# Designing a minibinder against an ABM domain-containing protein

Target, an ABM domain-containing protein: MGILVFITCVPGTEEAFKEASLNNAKNSVQEAGIARFDCIQSITDPTKFVLVEVYKTGADGQAKHRETAHYLKWRDTVADMMAEPRTAVKYNTIFPESFKGWDVPQELSSGGAGALWGGGR

Starting binder: MSKRKRRYLKIKNLPPEVIDNLFRKLKKEYPDWGKPDEREEDYVELLVYEEYFDDVVKFVEENGIEVLEAQ

Every structure and outcome here reflects a computed view of the interface, not a laboratory measurement.

## Step 1

Problem: What does R to F at binder position 39 do?

Solution: The variant is superior by the score and becomes the incumbent, the design on which further substitutions are made. Position 39, in the binder's second strand, keeps its backbone hydrogen bonds to target R86 and A88. The new ring also rests against target P85, a nonpolar contact that probably explains the gain.

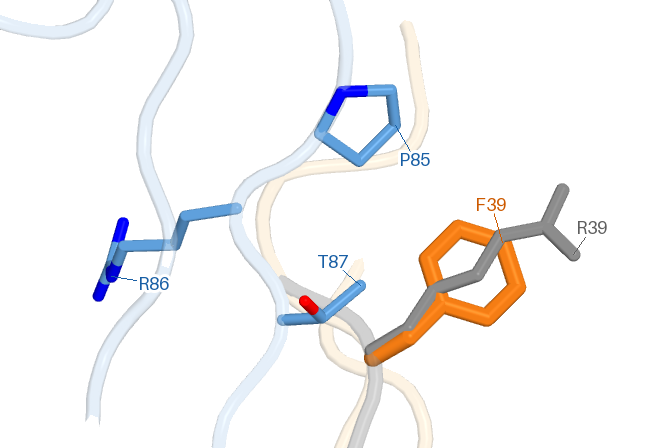
R to F at position 39, with the old side chain gray, the new one orange and target P85, R86 and T87 blue. Each close-up shows one of several predicted models, with close polar atoms joined by dashes; the text goes by what most predictions agree on, which may be fewer bonds.

## Step 2

Problem: How does E to R at position 38 fare?

Solution: It is far inferior by the score and is discarded. Binder E38, in the second strand, forms salt bridges with target R66 and R86. Arginine would bring positive charge to that positive patch, and repulsion may be why the variant cannot be placed reliably on the target.

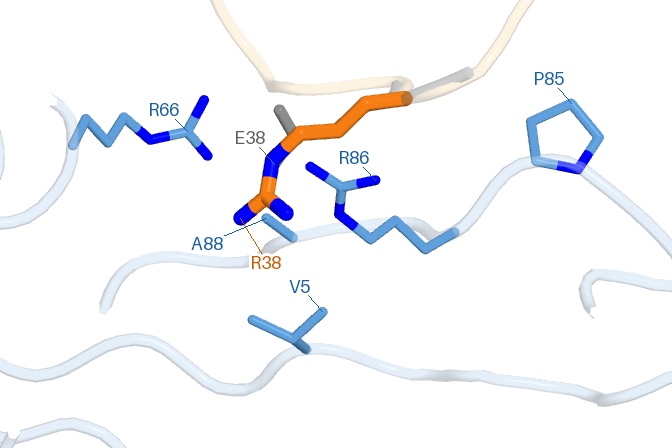
E to R at position 38, overlaid on the earlier design's pose, near target R66, P85 and R86.

## Step 3

Problem: What follows from F to R at position 39 with E to I at position 41?

Solution: The pair is inferior by the score, so the incumbent stays. Binder R39 keeps the backbone pairing but gives up the contact with target P85. Loop position 41 only grazes the target with either side chain. Elsewhere, binder K35 loses its salt bridge to target D80, while binder R6 gains a hydrogen bond to target D76's backbone. Undoing step 1 could be enough to explain the decline.

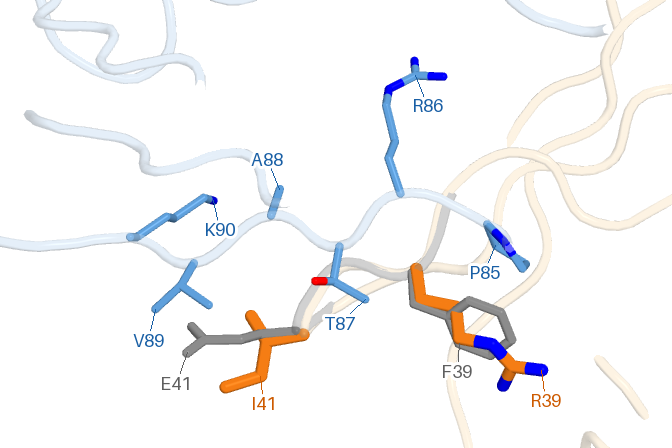
F to R at position 39 and E to I at position 41, along target P85 through K90.

## Step 4

Problem: What is the effect of Y to F at position 8?

Solution: The result is inferior by the score, and tyrosine stays. In the binder's first strand, Y8 lies against target R75 and hydrogen bonds to target D76. Phenylalanine preserves the ring contact but lacks the hydroxyl, which suggests that this group is useful. Binder Y43 also loses its hydrogen bond to target R66, and binder E45 its salt bridge to target R75.

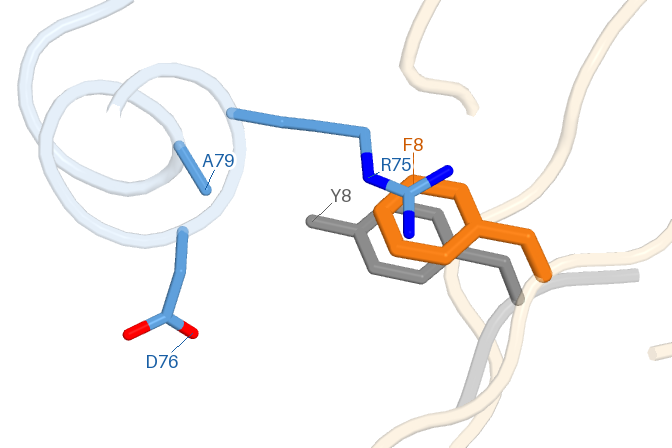
Y to F at position 8, beside target R75, D76 and A79.

## Step 5

Problem: How does K to N at position 35 compare with the incumbent?

Solution: By the score it is inferior, and it is dropped. Binder K35 reaches from the second strand to hydrogen bond with target A79's backbone and form a salt bridge with target D80. Asparagine holds no lasting contact, probably because it is shorter and uncharged. The salt bridge from binder E45 to target R75 also disappears.

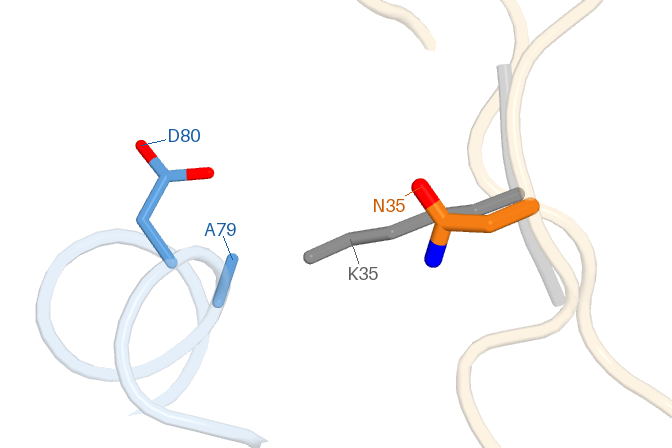
K to N at position 35, beside target A79 and D80.

## Step 6

Problem: What happens with D to E at position 37 and E to R at position 40?

Solution: This variant is far inferior by the score and is set aside. In the incumbent's second strand, D37 makes a backbone pairing and a salt bridge with target R86, while E40 touches target A88 and forms a salt bridge with target K90. The variant has no dependable modelled placement. Repulsion between the new arginine and target K90 is plausible, but neither substitution is tested alone.

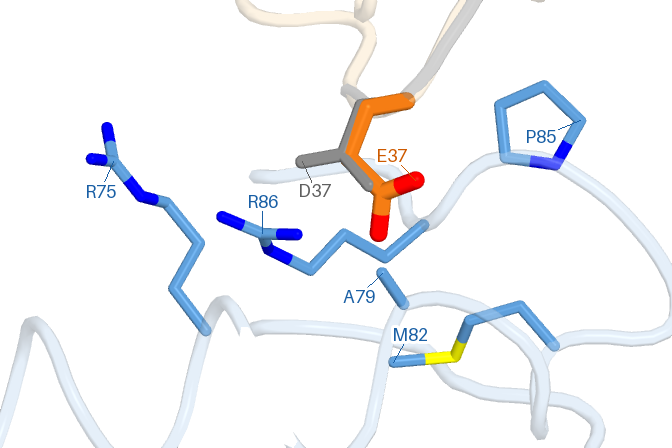
D to E at position 37, overlaid on the earlier design's pose, near target R75, A79 and R86.

## Step 7

Problem: What comes of K to I at position 10 with D to T at position 37?

Solution: The pair is superior by the score, and both substitutions join F39 in the incumbent. Binder K10, in the first strand, sits close to the similarly charged target R66; isoleucine removes that charge and makes no persistent contact. Binder T37 keeps the backbone pairing with target R86 and trades the salt bridge for another hydrogen bond involving the backbone.

Binder R6 also gains a salt bridge to target D76 and a hydrogen bond to its backbone, and binder E45 gains a salt bridge to target R86. Relieved repulsion and these new contacts may both help, but the credit cannot be divided between the substitutions.

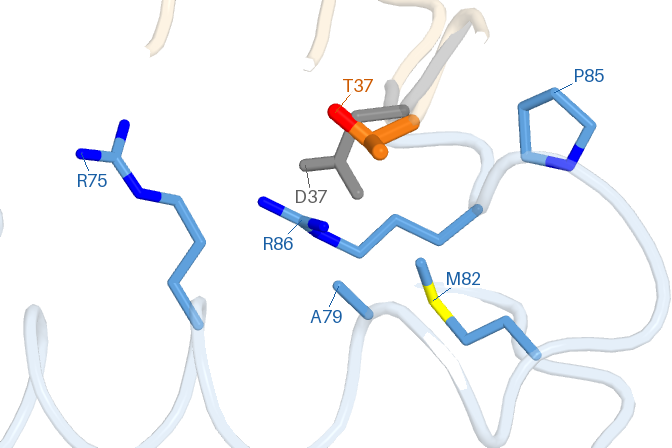
D to T at position 37, near target R75, A79, P85 and R86.

## Step 8

Problem: How do T to F at position 37 and E to I at position 40 fare together?

Solution: They are far inferior by the score, and neither is kept. Binder F37 retains the backbone pairing and presses against target R75, A79 and R86. Binder I40 touches target I3, A88 and K90 but cannot form the salt bridge to K90. Binder Y43 gains a hydrogen bond to target Q62, while salt bridges vanish from binder R6 to target D76 and from binder K35 to target D80. Added nonpolar contact seems a poor exchange for these charge pairs.

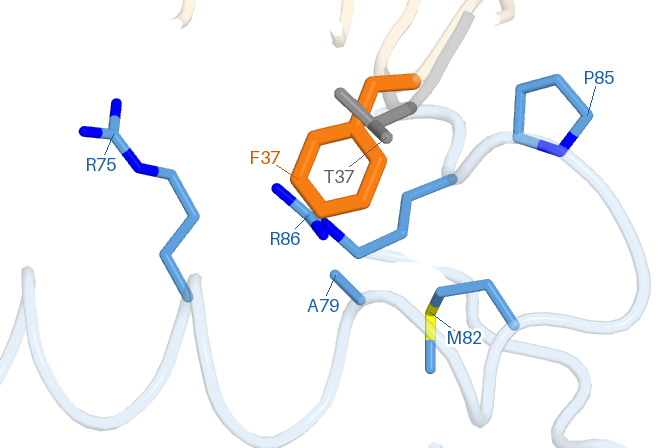
T to F at position 37, near target R75, A79 and R86.

## Step 9

Problem: What does Y to F at position 43 do?

Solution: The variant is about level by the score, so the incumbent stands. In the binder's third strand, Y43 hydrogen bonds to target R66, whereas phenylalanine leans against that arginine. This hydroxyl appears dispensable, perhaps because the ring contact compensates.

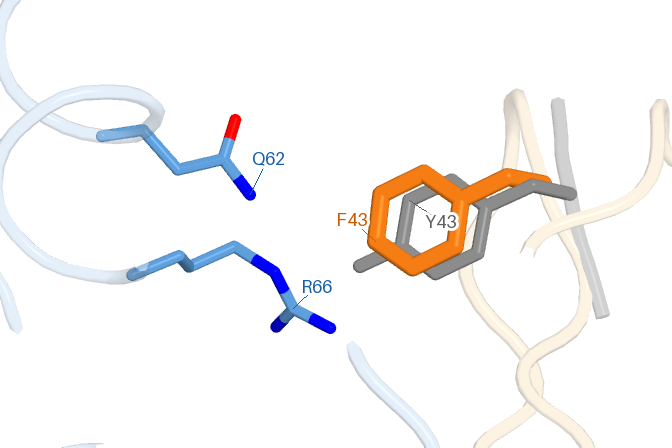
Y to F at position 43, beside target Q62 and R66.

## Step 10

Problem: What is the effect of R to L at position 6?

Solution: Leucine is far inferior by the score, and arginine stays. From the binder's first strand, R6 forms salt bridges with target D76 and D80 and a hydrogen bond to the backbone of D76. Leucine has no stable contact there. Losing the hold on this acidic stretch of helix probably outweighs the new contacts of binder E41 with target V89 and binder Y43 with target R66.

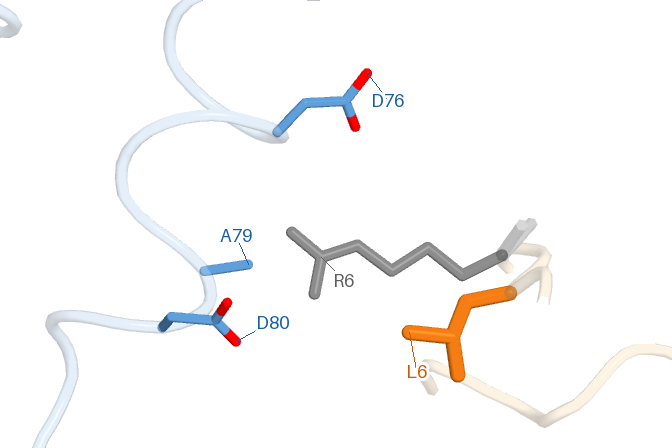
R to L at position 6, beside target D76, A79 and D80.

## Step 11

Problem: What follows from Y to L at position 30 with K to R at position 58?

Solution: The score is essentially unchanged, and neither is carried forward. Position 30 lies in a binder loop and position 58 in its second helix. Neither engages the target consistently before or after, which fits the result.

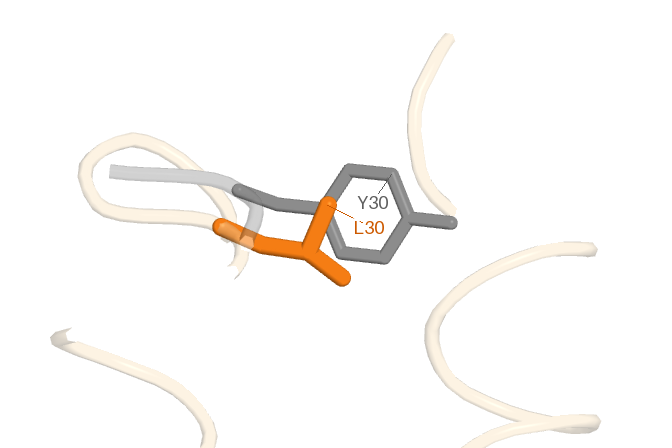
Y to L at position 30, with no target residue near enough to draw.

## Step 12

Problem: What happens with K to N at position 3 and T to S at position 37?

Solution: The pair roughly ties by the score and is not adopted. Binder loop position 3 has no regular target partner in either form. Serine, also small and hydroxyl-bearing, reproduces threonine's hydrogen bonds with target R86. Binder Y43 gains packing against target R66, while binder R6 loses its links to target D76, suggesting that those links can be spared when its bridge to target D80 remains.

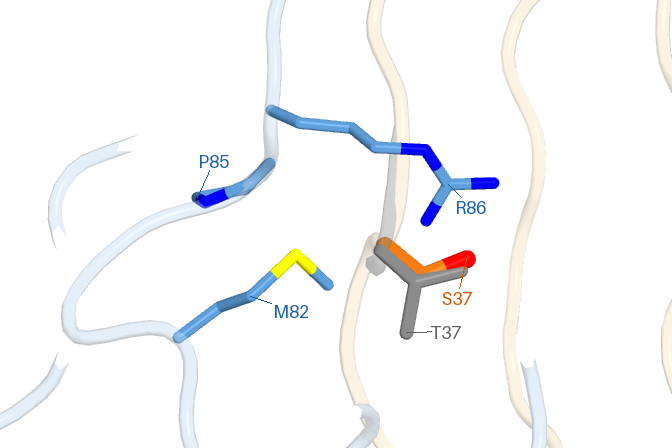
T to S at position 37, beside target M82, P85 and R86.

## Step 13

Problem: How does K to R at position 28 fare?

Solution: It is comparable by the score, and the incumbent remains. This position in the binder's first helix keeps its positive charge, and neither side chain has a sustained contact with the target.

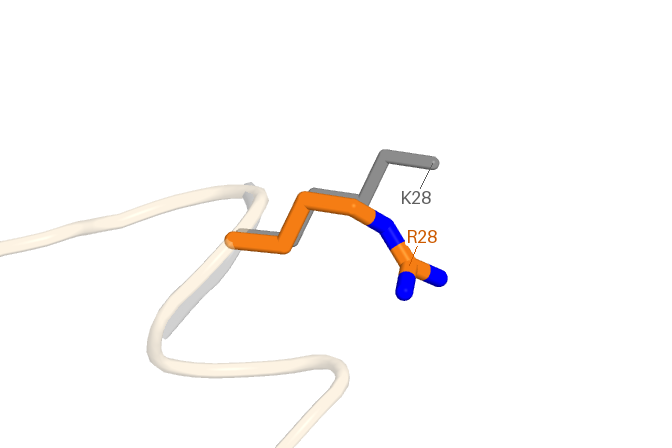
K to R at position 28, with no target residue near enough to draw.

## Step 14

Problem: What comes of Y to R at position 8 with E to W at position 38?

Solution: The combination is far inferior by the score and is rejected. In the incumbent, Y8 engages target R75 and D76, and E38 pairs with the charges of target R66 and R86. Replacing both leaves the binder's position too uncertain to read new contacts. Either loss could contribute, and this step alone cannot separate them.

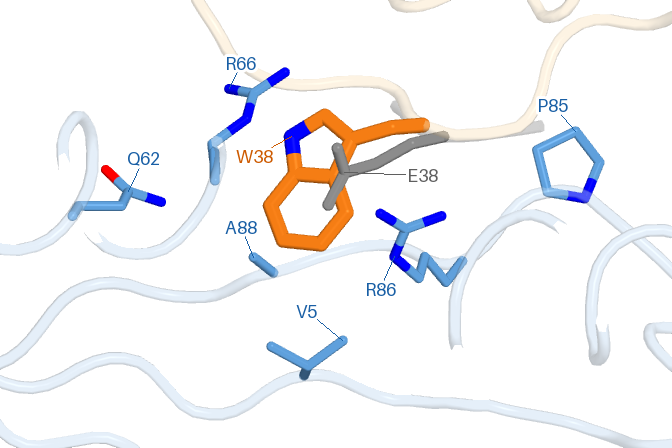
E to W at position 38, near target Q62, R66, R86 and A88.

## Step 15

Problem: What does E to W at position 38 do alone?

Solution: It is inferior by the score, so glutamate stays. Tryptophan spreads over target R66, R86, T87 and A88 but forfeits the salt bridges, and binder E40 loses touch with target A88. Together with step 2, this suggests that the site prefers negative charge to neutral bulk and tolerates positive charge least. The steeper fall in step 14 implies that arginine at binder position 8 adds harm there, possibly by facing target R75.

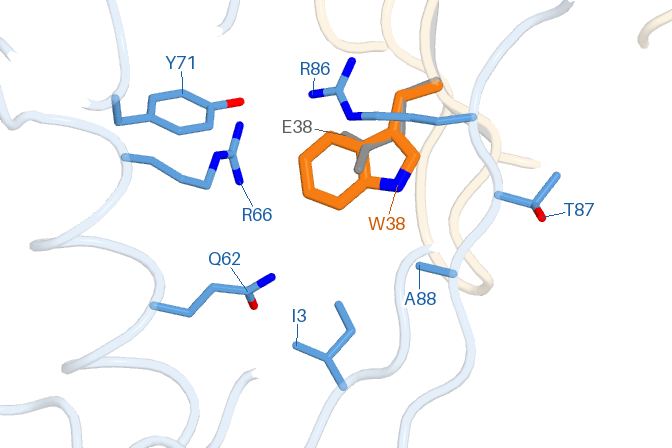
E to W at position 38, beside target R66, R86, T87 and A88.

## Step 16

Problem: How do F to E at position 39 and Q to W at position 71 fare together?

Solution: By the score they are inferior, and both are dropped. Binder E39 keeps the backbone pairing but loses the contact with target P85. At the binder's end, Q71's hydrogen bond to target R75 gives way to tryptophan resting against target E67. A cost from losing the ring at 39 would agree with step 1, though either substitution may contribute.

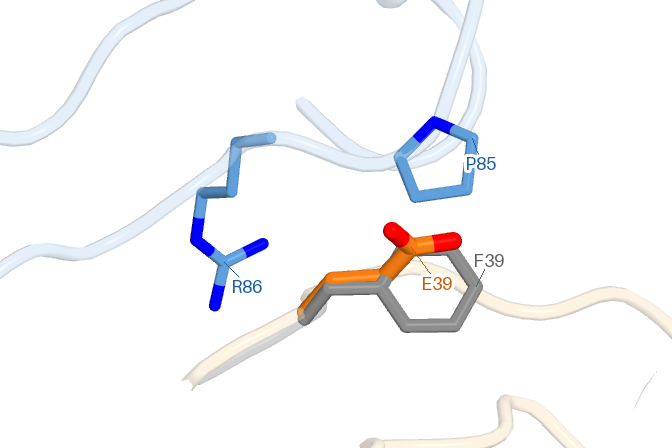
F to E at position 39, beside target P85 and R86.

## Step 17

Problem: What is the effect of E to D at position 40?

Solution: The variant is about equal by the score, and the incumbent is retained. Aspartate still touches target A88 and forms the salt bridge with target K90, so the shorter acid appears sufficient. Binder E41 gains a hydrogen bond to target K90's backbone and binder Y43 settles against target R66, without evident benefit.

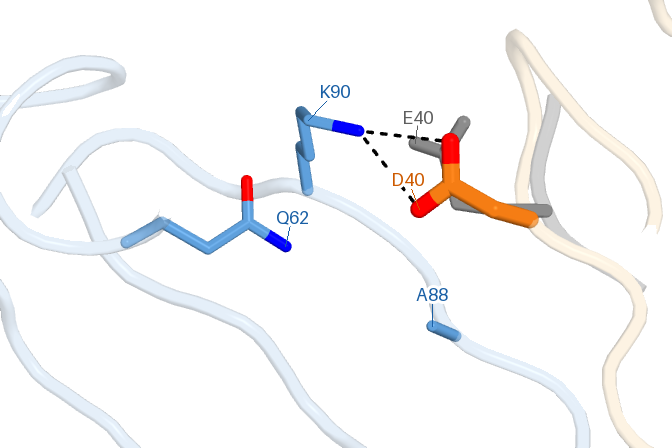
E to D at position 40, near target Q62, A88 and K90.

## The resulting design

The best design overall is the incumbent from step 7: MSKRKRRYLIIKNLPPEVIDNLFRKLKKEYPDWGKPTEFEEDYVELLVYEEYFDDVVKFVEENGIEVLEAQ

It carries K to I at position 10, D to T at position 37 and R to F at position 39. It is far superior to the start by the score, and its interface is predicted with confidence.

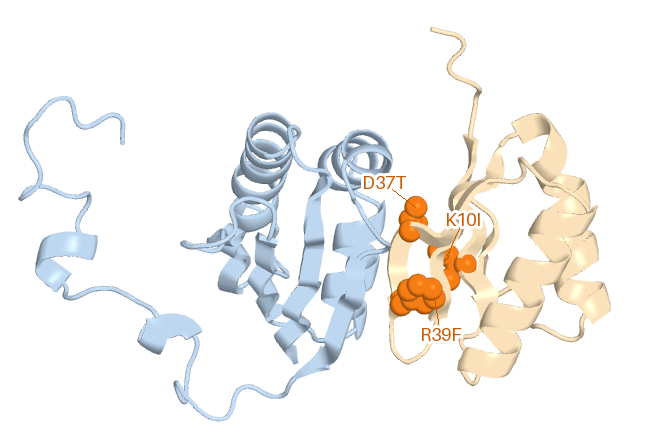
The final complex, with the target pale blue, the binder pale orange and side chains that differ from the start as orange spheres.

## What this target wants from a binder

The predictions favor a binder strand whose backbone pairs with target R86 and A88 through positions 37 and 39. Along it, they favor phenylalanine at 39 against target P85 and accept a small polar residue, threonine or serine, at 37.

They also favor matching charges around that strand. Binder E38 faces target R66 and R86, either acid at binder position 40 meets target K90, and binder R6 and K35 engage the acidic helix around target D80. Binder Y8 supplies a ring for target R75 and a hydroxyl for target D76. Binder D42 and E45 add modelled salt bridges, though neither is varied here.

The predictions disfavor positive charge at 38, loss of the basic side chains at 6 and 35, and trading salt bridges for hydrophobic bulk. Positive charge at 10 or 40 and a large ring at 37 also look best avoided, although that evidence comes only from paired substitutions.